# Fitting an Antibody to Neurotrophin-4

This site on human neurotrophin-4 poses a mixed chemical problem: nonpolar side chains lie beside charged ones and exposed backbone. An antibody must cover the nonpolar surface while replacing the hydrogen bonds that the polar groups would otherwise make with water. All structures and binding effects here come from computation rather than measurement.

Target: GVSETAPASRRGELAVCDAVSGWVTDRRTAVDLRGREVEVLGEVPAAGGSPLRQYFFETRCKADNAEEGGPGAGGGGCRGVDRRHWVSECKAKQSYVRALTADAQGRVGWRWIRIDTACVCTLLSRTGRA

Starting antibody Fv: VH: QVQLQESGPGLVKPSETLSLTCTVSGFSVSSASLHWVRQAPGKGLEWLGVIWTDGTRTYNTPFTSRLTISVDTSKNQFSLKLSSVTAADTAVYYCARKGLGNKIHWGQGTLVTVSS VL: EIVLTQSPDFQSVTPKEKVTITCRASQSVGLNLHWYQQKPDQSPKLLIKHEFYLMSGIPSRFSGSGSGTDFTLTINSLEAEDAATYYCQQNYGDIRTFGQGTKLEIK

This is the structural model for those sequences.
Amino acid sequence: GVSETAPASRRGELAVCDAVSGWVTDRRTAVDLRGREVEVLGEVPAAGGSPLRQYFFETRCKADNAEEGGPGAGGGGCRGVDRRHWVSECKAKQSYVRALTADAQGRVGWRWIRIDTACVCTLLSRTGRA
Amino acid sequence: QVQLQESGPGLVKPSETLSLTCTVSGFSVSSASLHWVRQAPGKGLEWLGVIWTDGTRTYNTPFTSRLTISVDTSKNQFSLKLSSVTAADTAVYYCARKGLGNKIHWGQGTLVTVSS
Amino acid sequence: EIVLTQSPDFQSVTPKEKVTITCRASQSVGLNLHWYQQKPDQSPKLLIKHEFYLMSGIPSRFSGSGSGTDFTLTINSLEAEDAATYYCQQNYGDIRTFGQGTKLEIK
């Protein structure tokens, strides 16, 4: 599961999209640099000891449990965006990290995989019709 | 429950074709790689070849001219044909299915004797 | 072709002793080295996959170590039931290969 830690607002800053961060301990599959699905191994070998668990620190958009998407929630509009000119959405952004994985033929190796690392505001350049 | 069972003649004459079938239950033959391995009496394990999920085949070098692995998805079976056999091909033949997570299931093995 | 050479070919061992079996690959296979146990008249049984993953149901006295070209299977306190032939197997190459086997017997 994900251990959730939400950053606190401070000194007049307000995020345009709300994010939650945590360790992901149960990832089974992922997508590699070539767009292929790979199996993510739960452990990695460790020098001189028992294998270590393979965990990932991920950041994703905060879920919107309300019946309507609130500003800043995932899938909802971004805070502080002029709705007359823009349609906005808070969306997860992925980045690559190295992980011990297996391909479809069962070959294990270190590969770059995509994990969620941010929640970002995306804008559609036109809001409304002329 | 995954089960694999080899079947076919236990005796094959020299120069003829050895033909075996592996019947798979509990999983589809199309969902995993399908392998053949043999073991001559008193000897070690010898990997013969595989058919991958995309239908591509890979055969061990000594067998490339004599070995054919095929799949019958309607019967959930895969097969081995080894042509031009000699006494050196006498062995226990195993089929194996290797699925996601490198889970492997073996058949019980079937002895094939090549003799006049 | 990737050749796997096991050592020793045969070992007679007293119960409760530590047993070490080696497997040397003719080229690097990374972590793609697996260990099988085979008892007489039985199918091979996967003990350890990817050199360090002990399969479910396998006693903790079994362990694997190594990477690249040099690999070791260790049985820390041999039990009578461990008498068997052990094989290493690689899946790094498209053509899979087994080592020649190591037969363990109880003294």
């Amino acid at each position: 599961g994900v251990s959730e830690t939400a950053p606190a607002s401070r000194r007049g800053e307000l995020a345009v999209c709300d994010a939650v961060s945590g360790w992901v301990t149960d990832r089974r599959t992922a997508v590699d640099l070539r767009g292929r699905e790979v199996e993510v191994l739960g452990e990695v070998p460790a020098a001189g000891g028992s294998p270590l668990r393979q965990y990932f620190f991920e950041t994703r958009c905060k879920a919107d449990n309300a019946e309507e998407g609130g500003p800043g929630a995932g899938g909802g509009g971004c805070r502080g965006v002029d709705r007359r000119h823009w349609v906005s959405e808070c969306k997860a952004k992925q980045s690559y990290v190295r992980a011990l994985t297996a391909d479809a033929q069962g070959r294990v190796g270190w590969r770059w995989i995509r994990i969620d690392t941010a929640c970002v505001c995306t804008l559609l350049s036109r809001t409304g019709r002329a | 429950q995954v089960q694999l069972q080899e079947s076919g003649p236990g005796l094959v004459k020299p120069s003829e074709t050895l033909s075996l079938t592996c019947t798979v239950s509990g999983f589809s033959v199309s969902s995993a790689s399908l392998h053949w391995v043999r073991q001559a009496p008193g000897k070690g394990l010898e990997w013969l070849g595989v058919i991958w999920t995309d239908g591509t085949r890979t055969y061990n070098t000594p067998f490339t001219s004599r070995l054919t692995i095929s799949v019958d998805t309607s019967k959930n079976q895969f097969s081995l044909k080894l042509s031009s056999v000699t006494a050196a091909d006498t062995a226990v033949y195993y089929c194996a299915r290797k699925g996601l997570g490198n889970k492997i299931h073996w058949g019980q093995g079937t002895l094939v004797t090549v003799s006049s | 072709e990737i050749v796997l050479t096991q050592s020793p070919d045969f070992q007679s061992v007293t119960p409760k002793e530590k047993v070490t079996i080696t497997c040397r690959a003719s080229q690097s296979v990374g972590l793609n080295l697996h260990w099988y146990q085979q008892k007489p008249d039985q199918s091979p049984k996967l003990l350890i996959k990817h050199e360090f993953y002990l399969m479910s149901g396998i006693p903790s006295r079994f362990s694997g170590s190594g990477s690249g070209t040099d690999f070791t299977l260790t049985i820390n306190s041999l039990e009578a039931e461990d008498a068997a032939t052990y094989y290493c197997q690689q899946n790094y190459g498209d053509i899979r290969t087994f080592g020649q086997g190591t037969k363990l017997e109880i003294k």

Numbering is sequential along each chain. Antibody residues are marked VH or VL, and unmarked residues belong to the target. Each mutant is built on, and compared with, the best design so far, called the template.

## Mutant 1

The substitutions are VH asparagine 102 to phenylalanine and, in VL, histidine 50 to tyrosine, tyrosine 53 to asparagine and tyrosine 92 to glutamine. The first two original residues hydrogen-bond to the Gly106 backbone, and the others contact Glu43 and Arg107, respectively.

In this model, the mutant appears to bind worse. Its placement is uncertain, so no single cause emerges.

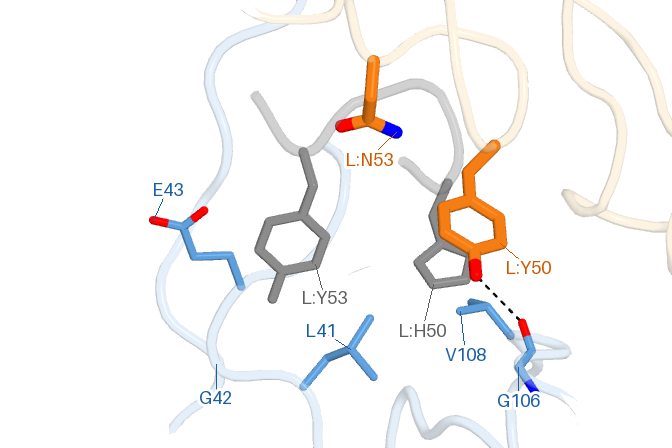
VL histidine 50 to tyrosine and tyrosine 53 to asparagine (old side chains gray, new orange), with target Glu43, Gly106 and Val108 in blue. These views use one predicted model apiece and draw its polar contacts as dashes; the description keeps to bonds found in a majority of the models.

## Mutant 2

VH asparagine 102 to leucine alters a partner of Gly106, while VL phenylalanine 52 to asparagine replaces a ring lying against Glu43, Val44, Pro45, Pro51 and Leu100.

The pair is expected to lower affinity. VH Leu102 rests on Gly106, but VL Asn52 only grazes Glu43, and contacts shift elsewhere. Lost nonpolar packing is a plausible cause.

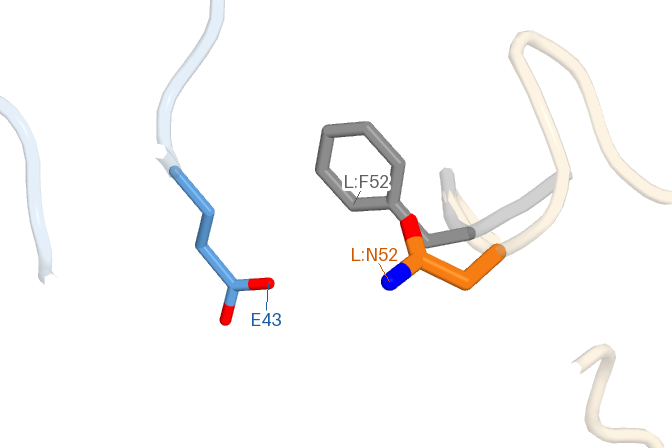
VL phenylalanine 52 to asparagine near Glu43, with the template overlaid on the new pose.

## Mutant 3

VH tryptophan 52 to glutamine accompanies VL aspartate 94 to tyrosine. The tryptophan covers Gln105, and the aspartate forms a salt bridge with Arg107.

The predicted interface is likely worse than the template's. Without a reliable structure, either change could be responsible.

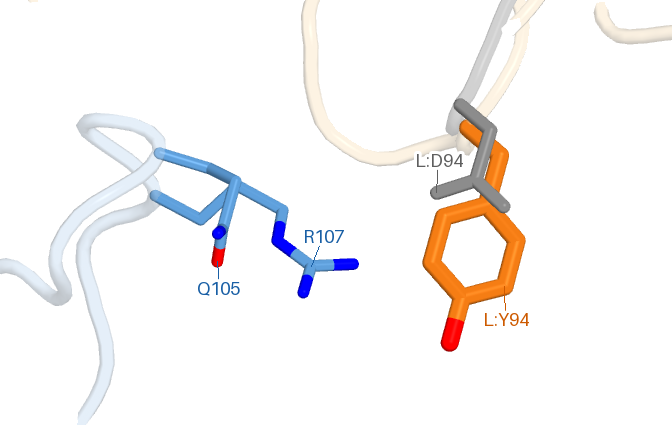
VL aspartate 94 to tyrosine, with Gln105 and Arg107.

## Mutant 4

VH arginine 57 to threonine, lysine 98 to arginine and asparagine 102 to phenylalanine join VL glutamate 51 to leucine. Only the asparagine has a steady partner, Gly106, though the glutamate brushes Pro45.

Modelled binding appears weaker, and the geometry is too uncertain to explain why.

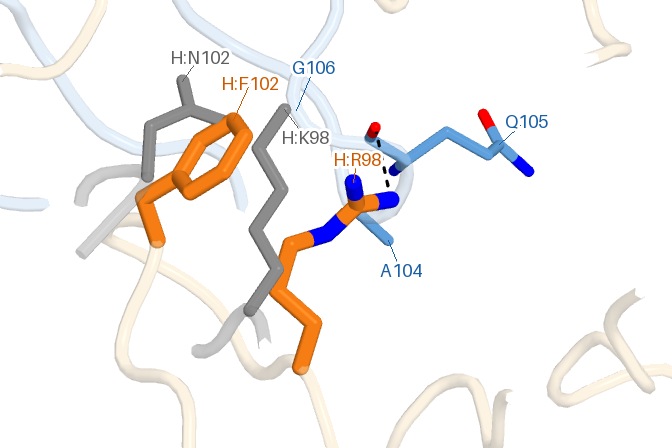
VH asparagine 102 to phenylalanine and lysine 98 to arginine, with Ala104, Gln105 and Gly106.

## Mutant 5

VH tryptophan 52 to glutamate and arginine 57 to threonine accompany VL glycine 93 to serine and arginine 96 to leucine. The tryptophan and VL Arg96 both contact Gln105, while the other two lack steady partners.

These substitutions are expected to reduce affinity. No dependable pose results, but disturbing both partners of Gln105 may contribute.

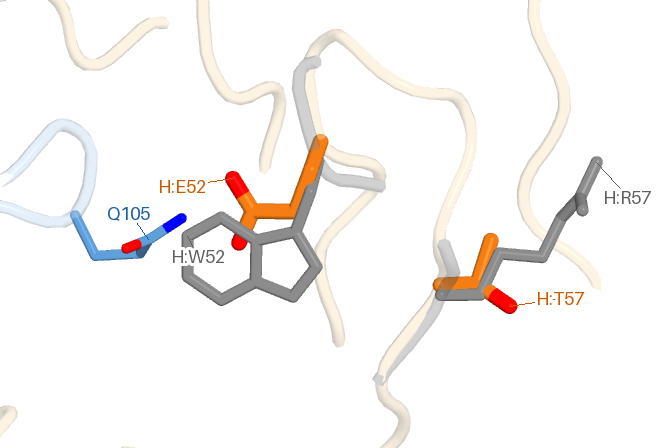
VH tryptophan 52 to glutamate and arginine 57 to threonine near Gln105, with the template overlaid.

## Mutant 6

VH tryptophan 52 to asparagine joins VL leucine 31 to glutamate, phenylalanine 52 to tryptophan and aspartate 94 to tyrosine. The leucine and phenylalanine share Pro45 and Leu100, and the other two contact Gln105 and Arg107.

The computed interface is likely far worse than the template's. The pose is unreliable, although placing a charge against nonpolar surface could be part of the cost.

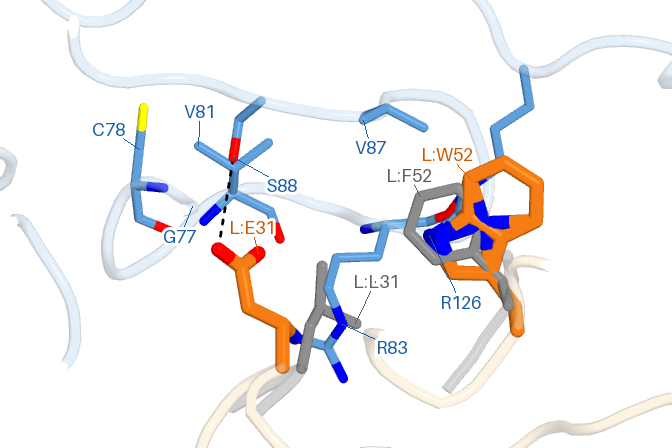
VL phenylalanine 52 to tryptophan and leucine 31 to glutamate, with Val81, Arg83 and Val87 and the template overlaid.

## Mutant 7

VH serine 33 to asparagine and tryptophan 52 to glutamate accompany VL glutamate 51 to alanine and phenylalanine 52 to isoleucine. The serine has no steady contact, the tryptophan covers Gln105, and both VL residues reach Pro45.

In this model, the antibody appears to bind less well. Its position is unresolved, but losing both aromatic rings may matter.

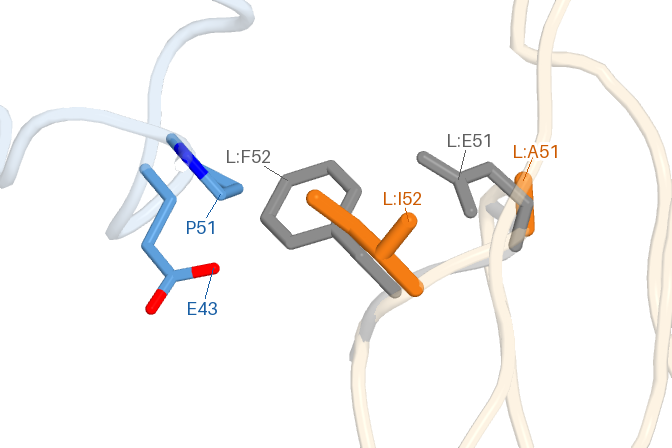
VL phenylalanine 52 to isoleucine and glutamate 51 to alanine near Glu43 and Pro51, with the template overlaid.

## Mutant 8

VL glycine 93 to serine adds a side chain at a position without steady target contact.

Affinity is expected to stay about the same, and the template is retained. The serine grazes Arg107, while VL Phe52 loses its packing against Glu43 and Leu100.

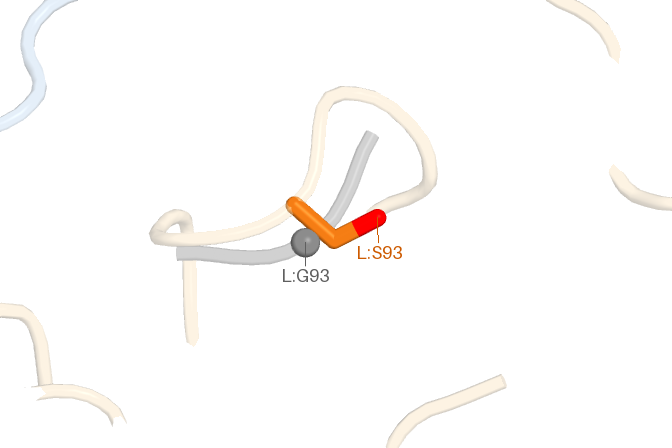
VL glycine 93 to serine, with no target residue close enough to draw.

## Mutant 9

VH tryptophan 52 to tyrosine and asparagine 102 to phenylalanine change partners of Gln105 and Gly106.

The predicted interface is likely poorer than the template's. The smaller ring at VH 52 may cover Gln105 less well, but no trustworthy structure confirms this.

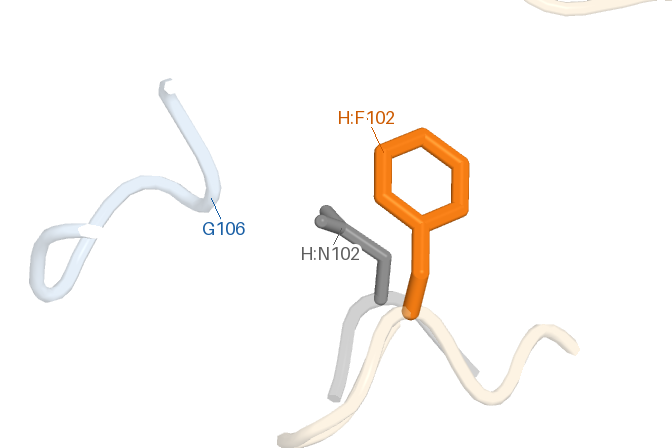
VH asparagine 102 to phenylalanine, with Gly106.

## Mutant 10

VH glycine 101 to histidine is paired with VL phenylalanine 52 to tyrosine. The glycine backbone hydrogen-bonds to Glu39, and the phenylalanine covers the patch around Pro45.

Modelled binding appears no better or worse, so the template stays. VH His101 also bonds to Glu39, while VL Tyr52 keeps much of the packing and bonds to the Glu43 backbone. Both seem to preserve the original roles.

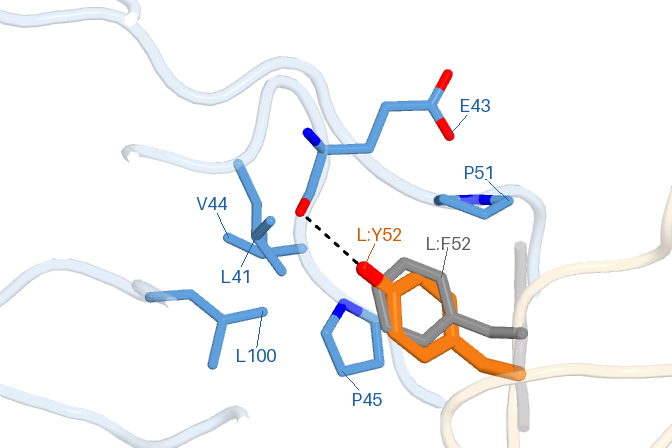
VL phenylalanine 52 to tyrosine, with Glu43, Val44, Pro45 and Pro51.

## Mutant 11

VH asparagine 102 to phenylalanine now accompanies VL valine 29 to isoleucine. The asparagine bonds to Gly106, whereas the valine has no steady target contact.

The pair is expected to raise affinity, and this mutant becomes the template. Neither new residue holds a steady contact, though VH Leu100 now lies against Glu39. The benefit may be indirect, through loop shape, and cannot be assigned to either substitution.

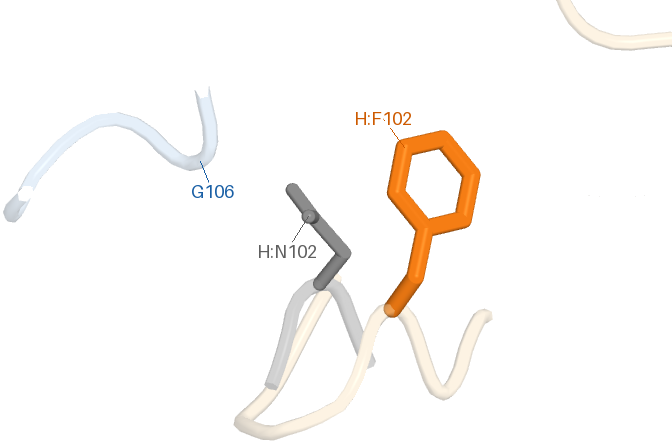
VH asparagine 102 to phenylalanine, shown with Gly106.

## Mutant 12

VL glycine 93 to aspartate is combined with VL arginine 96 to threonine. In this template the glycine brushes Arg107, and the arginine bonds to the Gln105 backbone close to Arg107.

The computed interface is likely far worse than the template's. Added negative charge might seem to suit Arg107, but the uncertain pose leaves the loss unexplained.

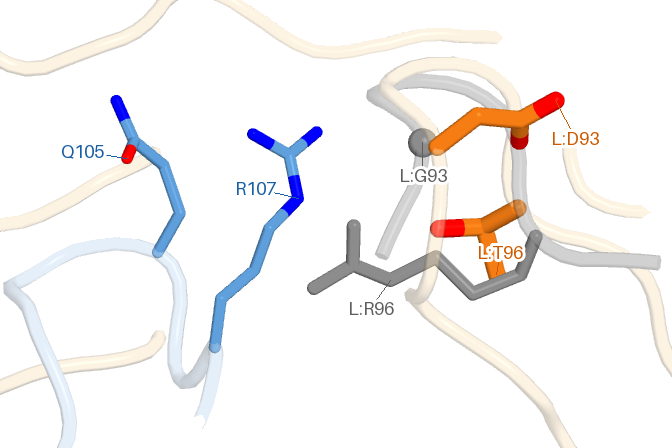
VL arginine 96 to threonine and glycine 93 to aspartate, with Gln105 and Arg107.

## Mutant 13

VL phenylalanine 52 to isoleucine, alone this time, replaces the ring spanning Glu43, Val44, Pro45, Pro51 and Leu100.

In this model, binding appears far weaker, with no reliable placement. Nonpolar character alone seems insufficient: a branched side chain probably cannot match a flat ring against the prolines.

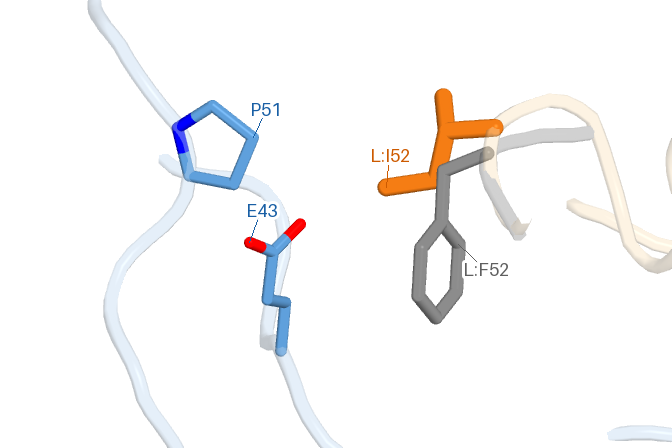
VL phenylalanine 52 to isoleucine near Glu43 and Pro51, with the template overlaid.

## Mutant 14

VH serine 33 to asparagine, lysine 98 to glutamine and glycine 101 to alanine join VL arginine 96 to leucine. The serine and lysine lack steady partners, the glycine grazes Glu39, and the arginine bonds to Gln105 beside Arg107.

The combination is expected to raise affinity and is carried forward. VH Asn33 and VH Gln98 hydrogen-bond to the backbones of Ala104 and Gln105, respectively, and the VH Ala101 backbone bonds to Glu39. VL Leu96 makes no steady contact, and VH Leu100 loses its packing. Relieving repulsion near Arg107 while keeping Gln105 bonded may explain the gain, although no substitution is isolated.

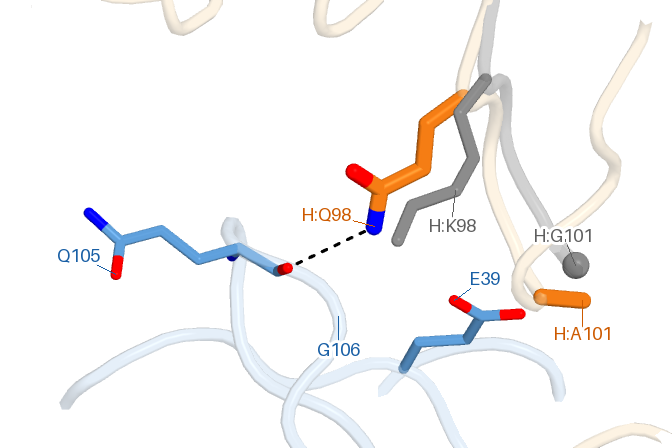
VH glycine 101 to alanine and lysine 98 to glutamine, with Glu39, Gln105 and Gly106.

## Mutant 15

VH asparagine 33 to serine and VL aspartate 94 to glutamine replace the partners of Ala104 and Arg107.

The predicted interface is likely equal to that of the template, which stays. The serine loses the hydrogen bond and the glutamine only brushes Arg107, suggesting that neither that bond nor the salt bridge is essential here.

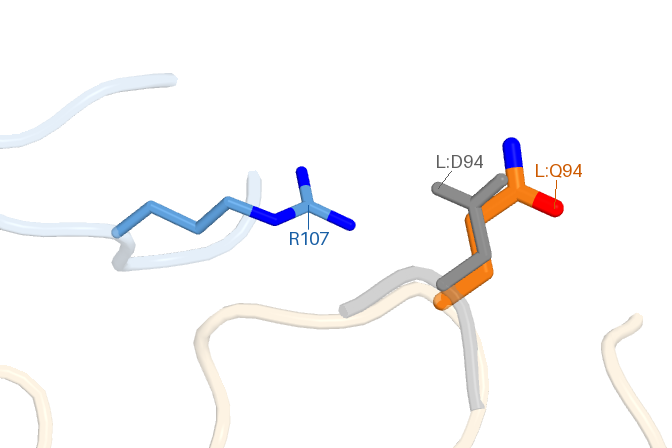
VL aspartate 94 to glutamine, with Arg107.

## Mutant 16

VH glutamine 98 to asparagine shortens a partner of Gln105, and VH leucine 100 to histidine changes a residue grazing Glu39.

Modelled binding appears unchanged, and neither substitution is kept. VH Asn98 loses the bond, while VH His100 remains peripheral. A new backbone bond from VL Gly93 to Arg107 may compensate.

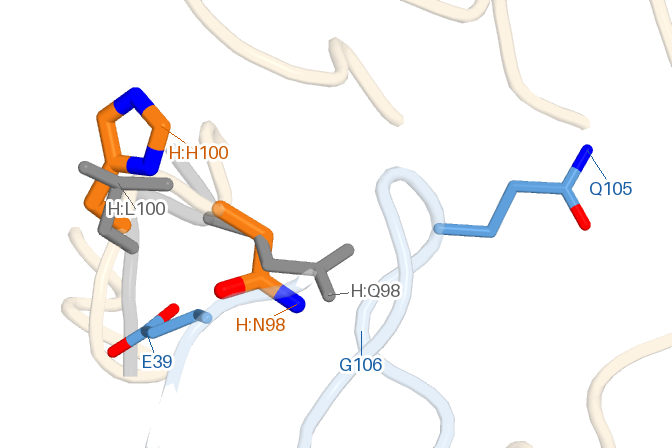
VH glutamine 98 to asparagine and leucine 100 to histidine, with Glu39, Gln105 and Gly106.

## Mutant 17

VL tyrosine 53 to isoleucine replaces a ring resting against Glu43.

The substitution is expected to raise affinity and enters the template. The isoleucine only lightly touches Leu41, but the VL Gly93 backbone gains a hydrogen bond to Arg107. The smaller side chain may let VL settle more favorably.

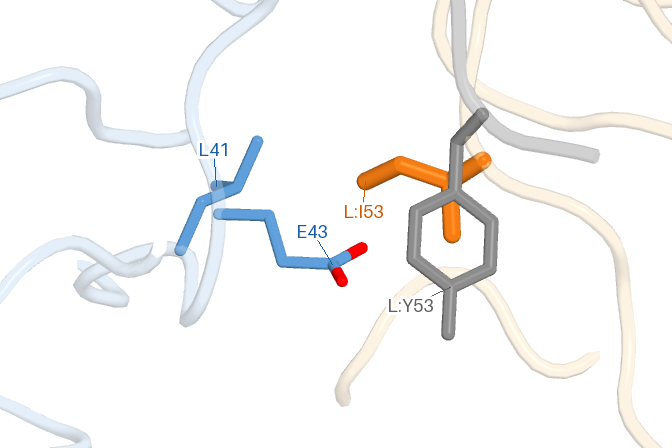
VL tyrosine 53 to isoleucine, with Leu41 and Glu43.

## What the site asks of a binder

Mutant 17 is the best design, predicted to bind far better than the starting antibody, with moderate confidence in its interface. It carries VH Asn33, Gln98, Ala101 and Phe102, together with VL Ile29, Ile53 and Leu96.

Final design: VH: QVQLQESGPGLVKPSETLSLTCTVSGFSVSSANLHWVRQAPGKGLEWLGVIWTDGTRTYNTPFTSRLTISVDTSKNQFSLKLSSVTAADTAVYYCARQGLAFKIHWGQGTLVTVSS VL: EIVLTQSPDFQSVTPKEKVTITCRASQSIGLNLHWYQQKPDQSPKLLIKHEFILMSGIPSRFSGSGSGTDFTLTINSLEAEDAATYYCQQNYGDILTFGQGTKLEIK

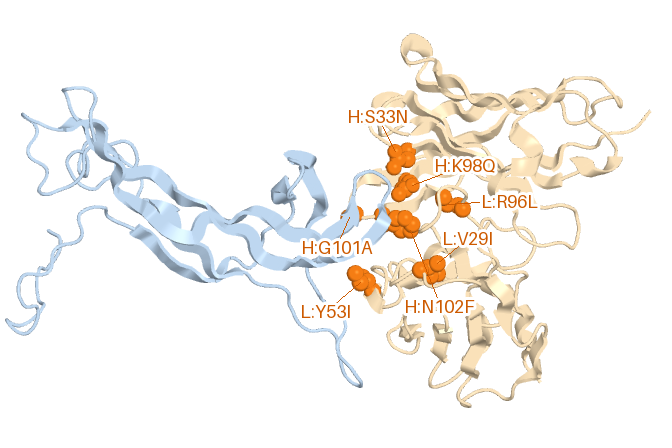
The final complex, with the target pale blue, the antibody pale orange and the substituted side chains as orange spheres.

The predictions most clearly favor an aromatic ring at VL 52, either phenylalanine or apparently tyrosine, over Pro45 and Pro51. Nonpolar VL Leu31 extends this cover to Val108. They also favor keeping VH Trp52 against Gln105, although it is never replaced alone.

From Ala104 to Val108, the favored design relies largely on neutral amides that bond to target backbone: VH Asn33, VH Gln98, VL Asn32 and VL Asn91. The two in VH appear replaceable. Arg107 is met by the backbone of VL 91 to 93 and by VL Asp94, where glutamine also seems tolerated.

At the edge, the predictions prefer isoleucine to tyrosine at VL 53. They argue against isoleucine at VL 52 and, less certainly, against a charge at VL 31, tyrosine at VL 94, or aspartate at VL 93 paired with threonine at VL 96. Removing the positive charge at VL 96 is favored only in the combination that gives the Gln105 backbone another partner.